The binder covered a mixed patch on a peptidylprolyl isomerase from Myxococcota: a shelf of hydrophobic side chains, a loop rich in glycine and alanine, and a cluster of arginines. The starting design was a 76-residue helical minibinder.

Target sequence: MAHRFALALLLCACGGAPAPTPSNPSAPAAPSTPADECLAEASAPRTPKAGAPDMLTLSHILVRHKDLKRSEGATRSRGEACLRAREAREKLLAGAEWDAVAKEYSDAGDATGGKLGSVSKSELDETFANAAFALDAGELSHVVETPRGFHVIARSQ

Starting binder: QEEEEEEEAERARERIAEIADRMQAKLDILRETPALEEFEERFREFARAAARPGLSLEELRELERWGYELERELNQ

All structures and changes in binding were predicted computationally, and none was confirmed by measurement. Below, residues numbered up to 44 belong to the binder, and higher numbers to the target.

At the start, the binder's first helix placed Asp21 against the target's Gly109 and Ala111, Asp28 in salt bridges with Arg64 and Arg148, and Ile29 on the shelf of Leu116, Leu124 and Phe128. The following loop ran along Ser122 to Leu124, and the second helix brought Glu40 to Arg70 and Arg148. This design was the first lead.

## Mutant 1

Changing glutamate 18 to asparagine, lysine 26 to glutamate and glutamate 32 to aspartate gave a mutant predicted to engage the target about as strongly as the current lead. Asn18 only grazed Ala111, and position 26 still had no stable partner. Both Asp28 and the shortened Asp32 lost their salt bridges to Arg148, which therefore seemed dispensable here.

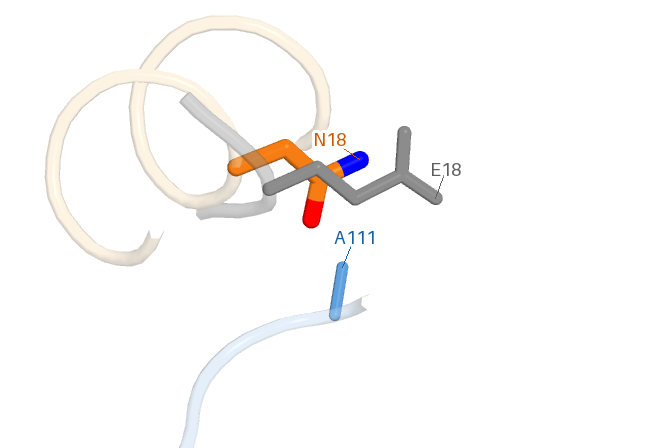
Glutamate 18 to asparagine beside Ala111, with the old side chain gray, the new one orange and the target blue. Here and below, any dashes link polar atoms that lie close in one sampled model; the description keeps to bonds found in a majority of the models.

## Mutant 2

With alanine 25 to tyrosine, leucine 30 to glutamate, glutamate 37 to phenylalanine and arginine 44 to tryptophan, the mutant may well bind far less tightly, by prediction. No reliable complex emerged. Leu30 had rested on the target's Glu123, so charge repulsion was one possible cause.

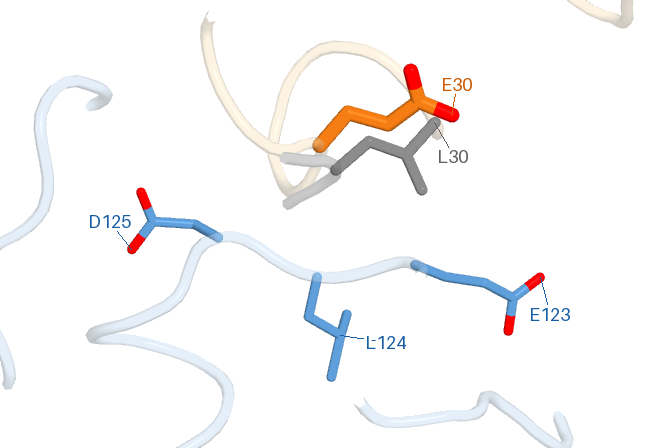
Leucine 30 to glutamate, with the target's Glu123, Leu124 and Asp125.

## Mutant 3

For glutamate 18 to methionine, alanine 25 to valine, glutamate 32 to tyrosine and glutamate 40 to phenylalanine, computed binding was about level with the current lead. Val25 reached Gly114 and Leu116, while Phe40 still lay against Arg70. Positions 32 and 40 gave up their salt bridges, and new packing may have offset the loss.

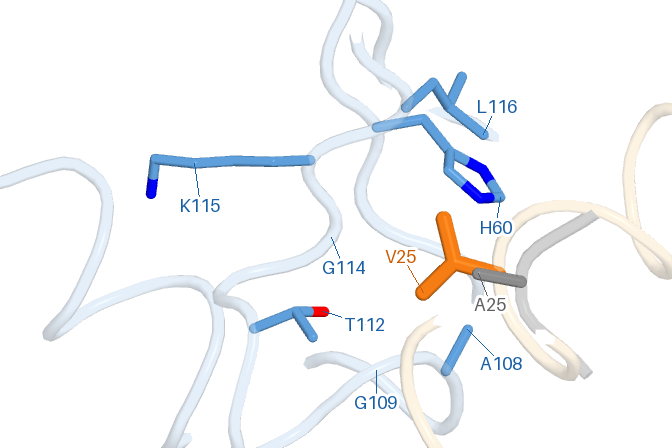
Alanine 25 to valine among the target's His60, Gly114 and Leu116.

## Mutant 4

Together, leucine 27 to valine, isoleucine 29 to leucine and glutamate 32 to isoleucine were predicted to be unfavorable for binding. Leu29 kept the shelf and added His60, and Ile32 lay against Pro147 and Arg148. Those extra contacts came with the loss of both salt bridges from positions 28 and 32, but mutant 1 had tolerated that, so the cause remained unclear.

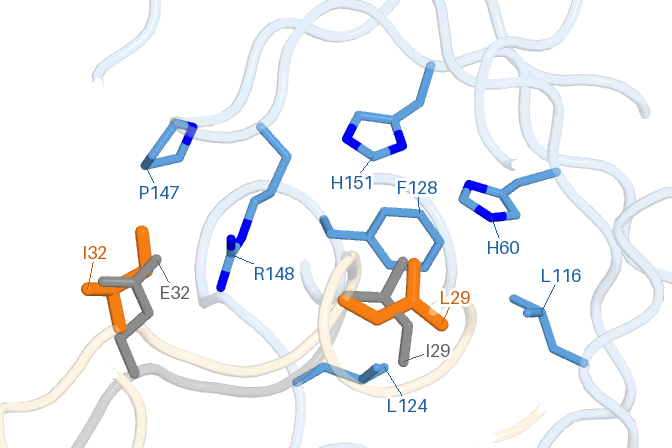
Isoleucine 29 to leucine and glutamate 32 to isoleucine, with the target's His60, Leu116, Phe128 and Arg148.

## Mutant 5

The mutant carrying aspartate 21 to serine, arginine 22 to leucine, alanine 25 to tyrosine and arginine 44 to lysine engaged the target less strongly in the model. Ser21 lacked the hydrogen bond to the Ala111 backbone, and Leu22 left Thr112. Tyr25 pressed against His60, Ala108 and Gly114, and its bulk may have held the helix off that loop.

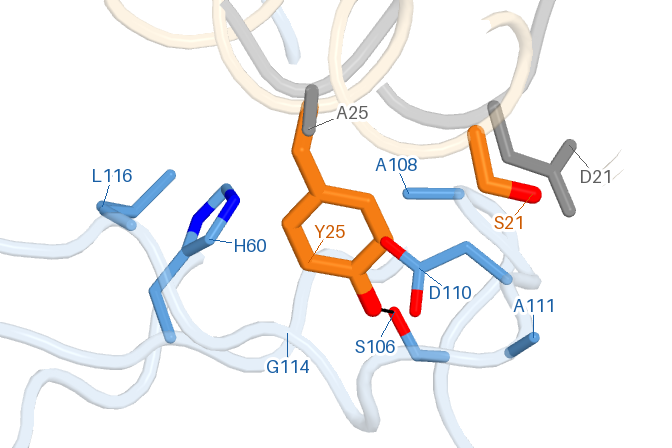
Alanine 25 to tyrosine and aspartate 21 to serine, near the target's His60, Ala108 and Ala111.

## Mutant 6

Glutamine 24 to aspartate, aspartate 28 to tryptophan and isoleucine 29 to tyrosine yielded a mutant expected to bind far less tightly. Trp28 touched a broad area but could not form salt bridges with Arg64 and Arg148. Asp24 paired with Arg70 yet approached the like-charged Glu72, and Tyr29 stayed on the shelf. Two large neighboring rings probably suited this site poorly.

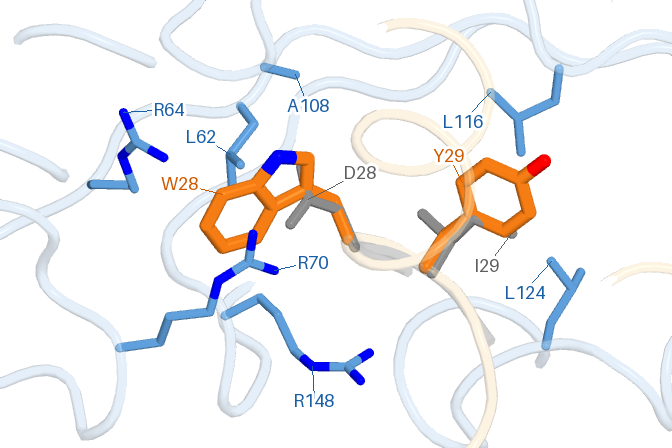
Aspartate 28 to tryptophan and isoleucine 29 to tyrosine, with the target's Arg64, Leu116 and Arg148.

## Mutant 7

After glutamine 24 to tyrosine, alanine 25 to glutamine and glutamate 40 to tryptophan, predicted binding roughly matched the current lead. Tyr24 hydrogen-bonded to Glu72, and Gln25 to His60 and the backbone of Ala108 and Gly109. These gains may have balanced the loss of Glu40's salt bridges and Asp21's bond to Ala111.

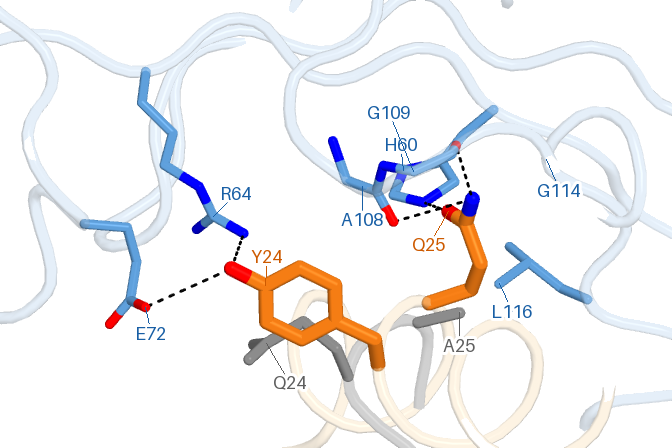
Alanine 25 to glutamine and glutamine 24 to tyrosine, with the target's His60, Glu72 and Ala108.

## Mutant 8

Aspartate 21 to glutamate, glutamine 24 to valine, aspartate 28 to glutamate and isoleucine 29 to alanine were jointly favorable for predicted binding. Both acids kept their main partners, and Val24 gained packing on Ala108. Ala29 let go of Leu124 but retained Leu116, Phe128 and the backbone hydrogen bond to Asp125. The unchanged Ala25 now bonded through its backbone to His60, suggesting that the helix sat more snugly, though no single substitution could be credited. This mutant became the current lead.

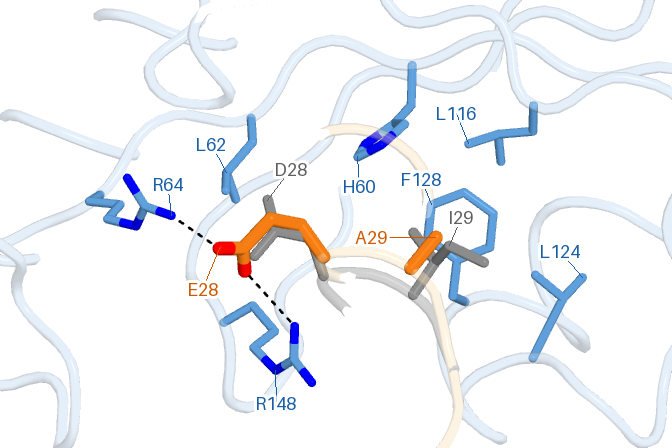
Isoleucine 29 to alanine and aspartate 28 to glutamate, with the target's Arg64, Leu116, Phe128 and Arg148.

## Mutant 9

With leucine 27 to isoleucine, leucine 36 to tyrosine and glutamate 40 to lysine, the modelled binder engaged the target far less strongly. It docked differently, with Lys40 pairing with Asp136 and Glu139. A positive charge facing Arg70 and Arg148 may have disfavored the original arrangement.

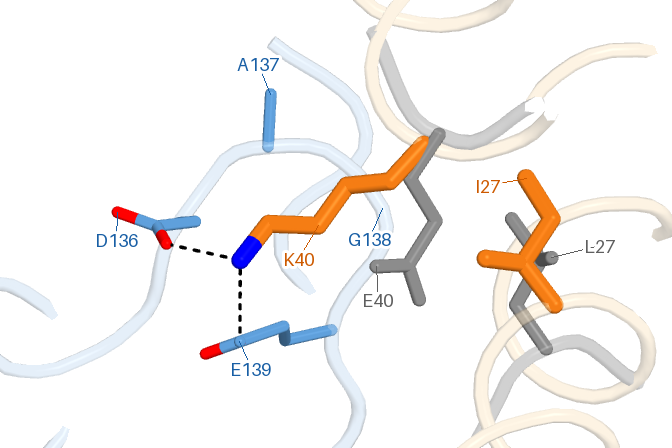
Glutamate 40 to lysine and leucine 27 to isoleucine near the target's Asp136, Gly138 and Glu139, with the old binder overlaid on the new pose.

## Mutant 10

Combining glutamate 21 to tyrosine, alanine 25 to glycine, leucine 27 to phenylalanine and glutamate 28 to methionine may well weaken binding, according to the prediction. Met28 kept Leu62 but, being uncharged, lost both salt bridges. Tyr21 lost the bond to Ala111, Gly25 the packing on Gly114, and Phe27 the backbone bond to Arg148.

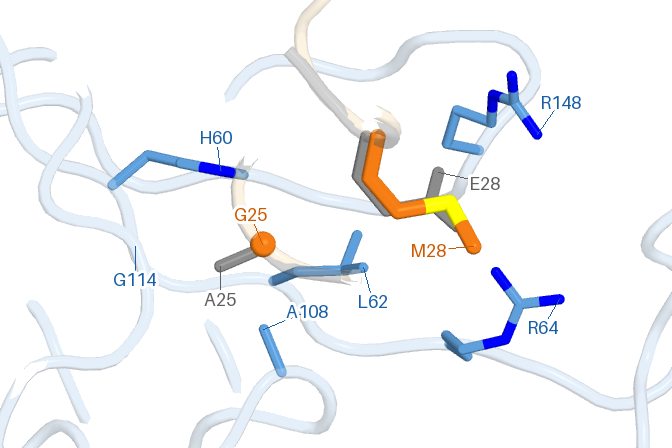
Glutamate 28 to methionine and alanine 25 to glycine near the target's His60, Arg64 and Arg148, with the old binder overlaid on the new pose.

## Mutant 11

For glutamate 21 to alanine, glutamate 32 to tyrosine, leucine 36 to methionine and glutamate 40 to serine, computed binding stayed close to the current lead. Ala21 touched only Gly109, but no longer put a negative charge beside Asp110. The salt bridges from positions 32 and 40 disappeared, again at little apparent cost.

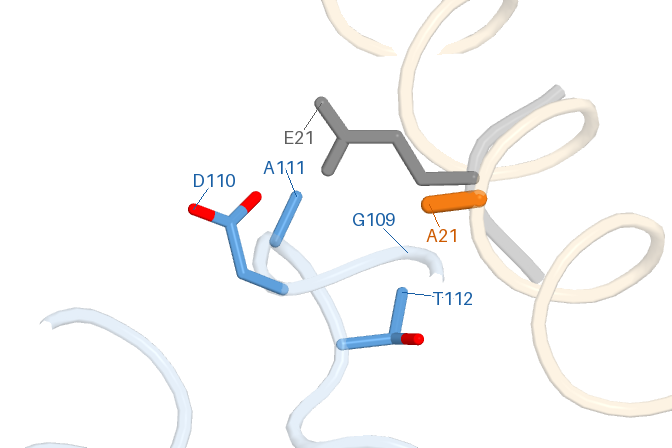
Glutamate 21 to alanine beside the target's Gly109 to Thr112.

## Mutant 12

Alanine 25 to isoleucine, leucine 27 to proline and leucine 30 to tyrosine were predicted to be strongly unfavorable as a set. The binder shifted, and Ile25 took over the shelf and the Asp125 bond from Ala29. Proline lacks a backbone NH and may have disturbed the helix.

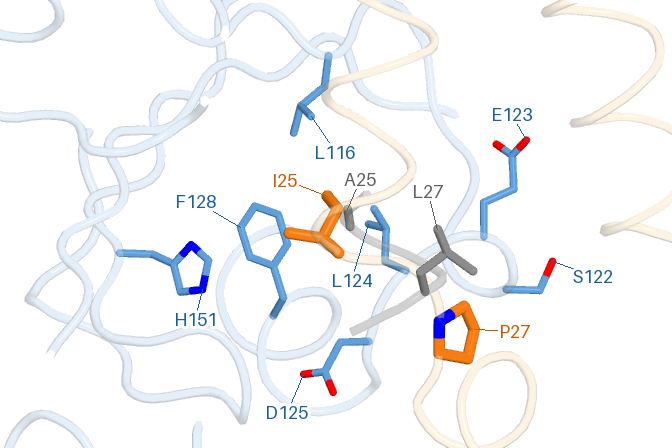
Alanine 25 to isoleucine and leucine 27 to proline near the target's Leu116, Leu124 and Phe128, with the old binder overlaid on the new pose.

## Mutant 13

The mutant with alanine 29 to glutamate, leucine 36 to arginine and arginine 44 to tyrosine was predicted to engage the target far less strongly. The model found no dependable placement. Glu29 would have put a charge against Leu116 and Phe128, where shedding its water would be costly.

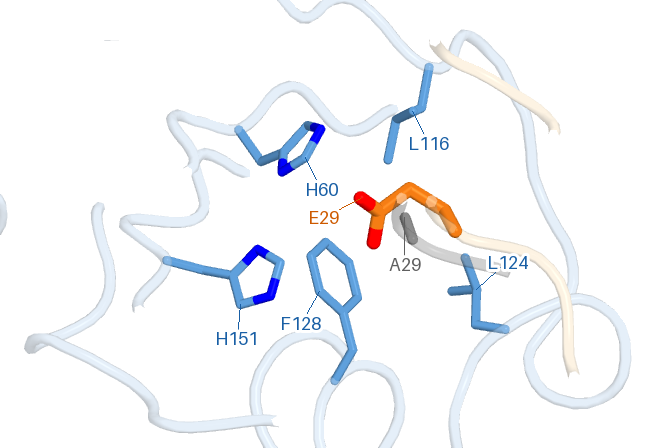
Alanine 29 to glutamate, with the target's Leu116, Leu124 and Phe128.

## Mutant 14

Glutamate 21 to serine, arginine 22 to lysine, lysine 26 to arginine and alanine 29 to glutamate gave a mutant expected to bind far less tightly. Again the complex was unresolved. Glu29 was the only substitution shared with mutant 13, strengthening the inference that the shelf rejected an acid.

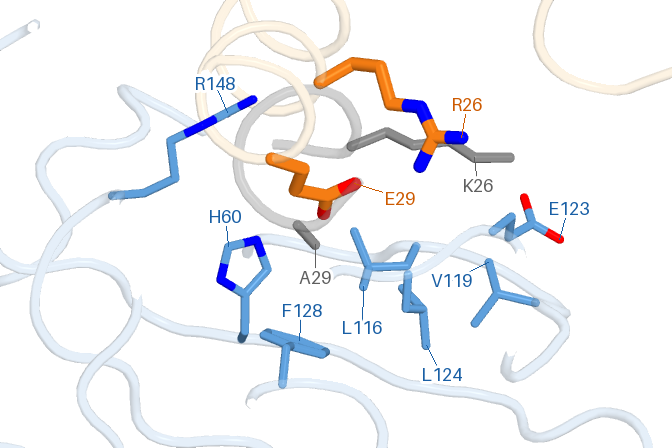
Alanine 29 to glutamate and lysine 26 to arginine near the target's Leu116, Glu123 and Phe128, with the mutant overlaid on the earlier pose.

## Mutant 15

With glutamate 21 to serine, glutamate 28 to aspartate and phenylalanine 39 to leucine, computed binding was stronger than for the current lead. Ser21 hydrogen-bonded to the Ala111 backbone and to both backbone and side chain of Thr112, with no charge to oppose Asp110. Serine had scarcely touched this loop in mutant 5, so its fit apparently depended on its neighbors. Asp28 kept both salt bridges and added packing on Ala108, Arg44 paired with Glu72, and Leu39 made no lasting contact. All three substitutions were carried forward into the new lead.

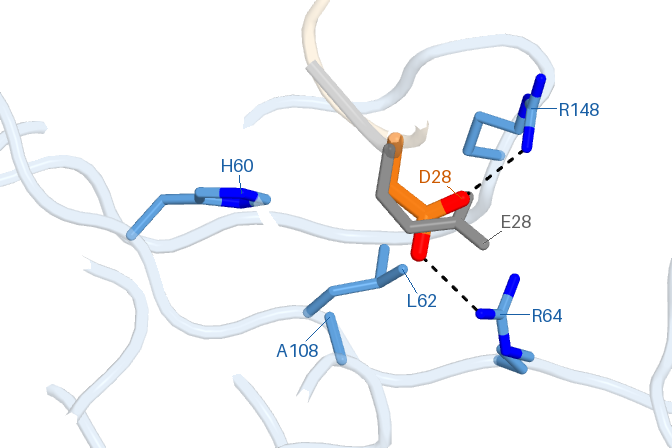
Glutamate 28 to aspartate among the target's Leu62, Arg64, Ala108 and Arg148.

## Mutant 16

Arginine 22 to histidine, lysine 26 to asparagine, leucine 27 to tyrosine and arginine 44 to tyrosine were together highly unfavorable for modelled binding. His22 only brushed Thr112, and Tyr44 traded the salt bridge to Glu72 for packing. Tyr27 lay against Arg148, perhaps displacing it, since Asp28 and Glu40 both lost that partner.

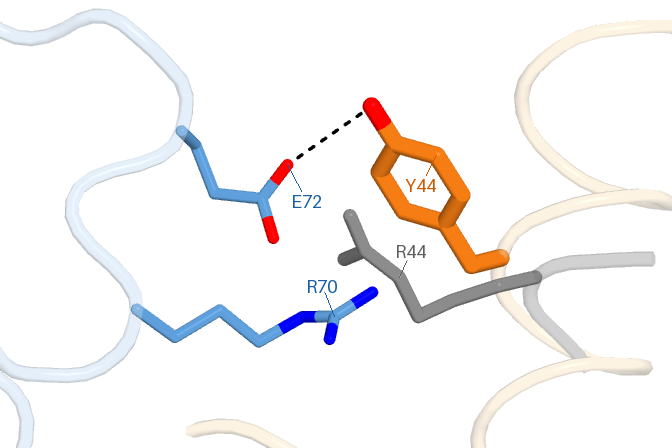
Arginine 44 to tyrosine beside the target's Arg70 and Glu72.

## Mutant 17

The mutant with arginine 22 to lysine, lysine 26 to arginine and arginine 31 to glutamine was predicted to engage the target far less strongly. Gln31 kept the backbone bond to Glu123 but lost the arginine's bonds to the backbone of Ser122 and Leu124. Lys22 left Thr112, and Ser21 lost its bond to that side chain. A new salt bridge from Arg26 to Glu123 apparently did not compensate.

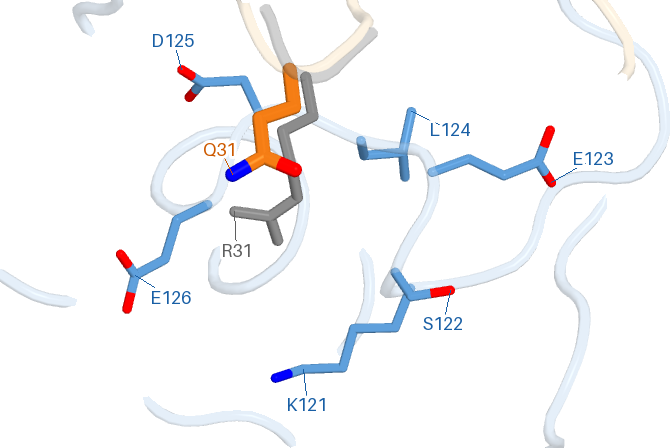
Arginine 31 to glutamine along the target's Ser122, Glu123 and Leu124.

## What the target asked of a binder

Mutant 15 was the best design, with a confidently modelled interface and far stronger predicted binding than the start. It differed by Ser21, Val24, Ala29 and Leu39, position 28 having returned to aspartate.

Final binder: QEEEEEEEAERARERIAEIASRMVAKLDALRETPALEELEERFREFARAAARPGLSLEELRELERWGYELERELNQ

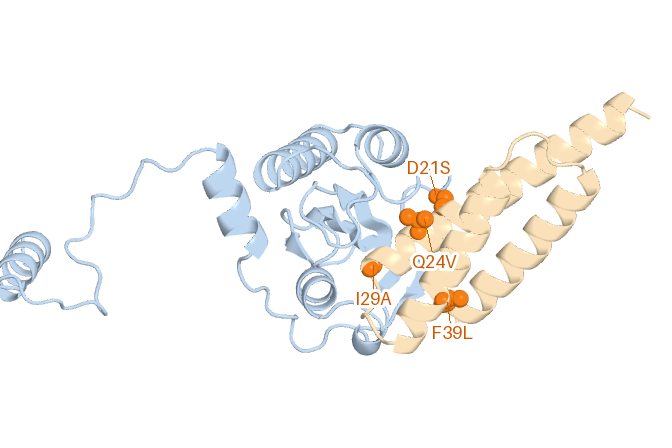
The final complex, with the target pale blue, the binder pale orange and the side chains that differ from the start as orange spheres.

Because substitutions always came in groups, these preferences are inferences. The predictions favored compact side chains along the binder's first helix: a hydrogen-bonding serine at 21, valine at 24 against Ala108, alanine at 25 near His60, and a small nonpolar residue at 29 on Leu116 and Phe128. They favored an acid at 28, between Arg64 and Arg148, and keeping Arg22 on Thr112 and Arg31 on the backbone of Ser122 and Leu124. Every mutant that replaced Leu27 or Arg44 also fared worse, whereas the acids at 32 and 40 could be exchanged for several neutral residues.

The predictions argued against an acid or a bulky ring at 29, an uncharged residue at 28, a positive charge at 40 and proline within the first helix.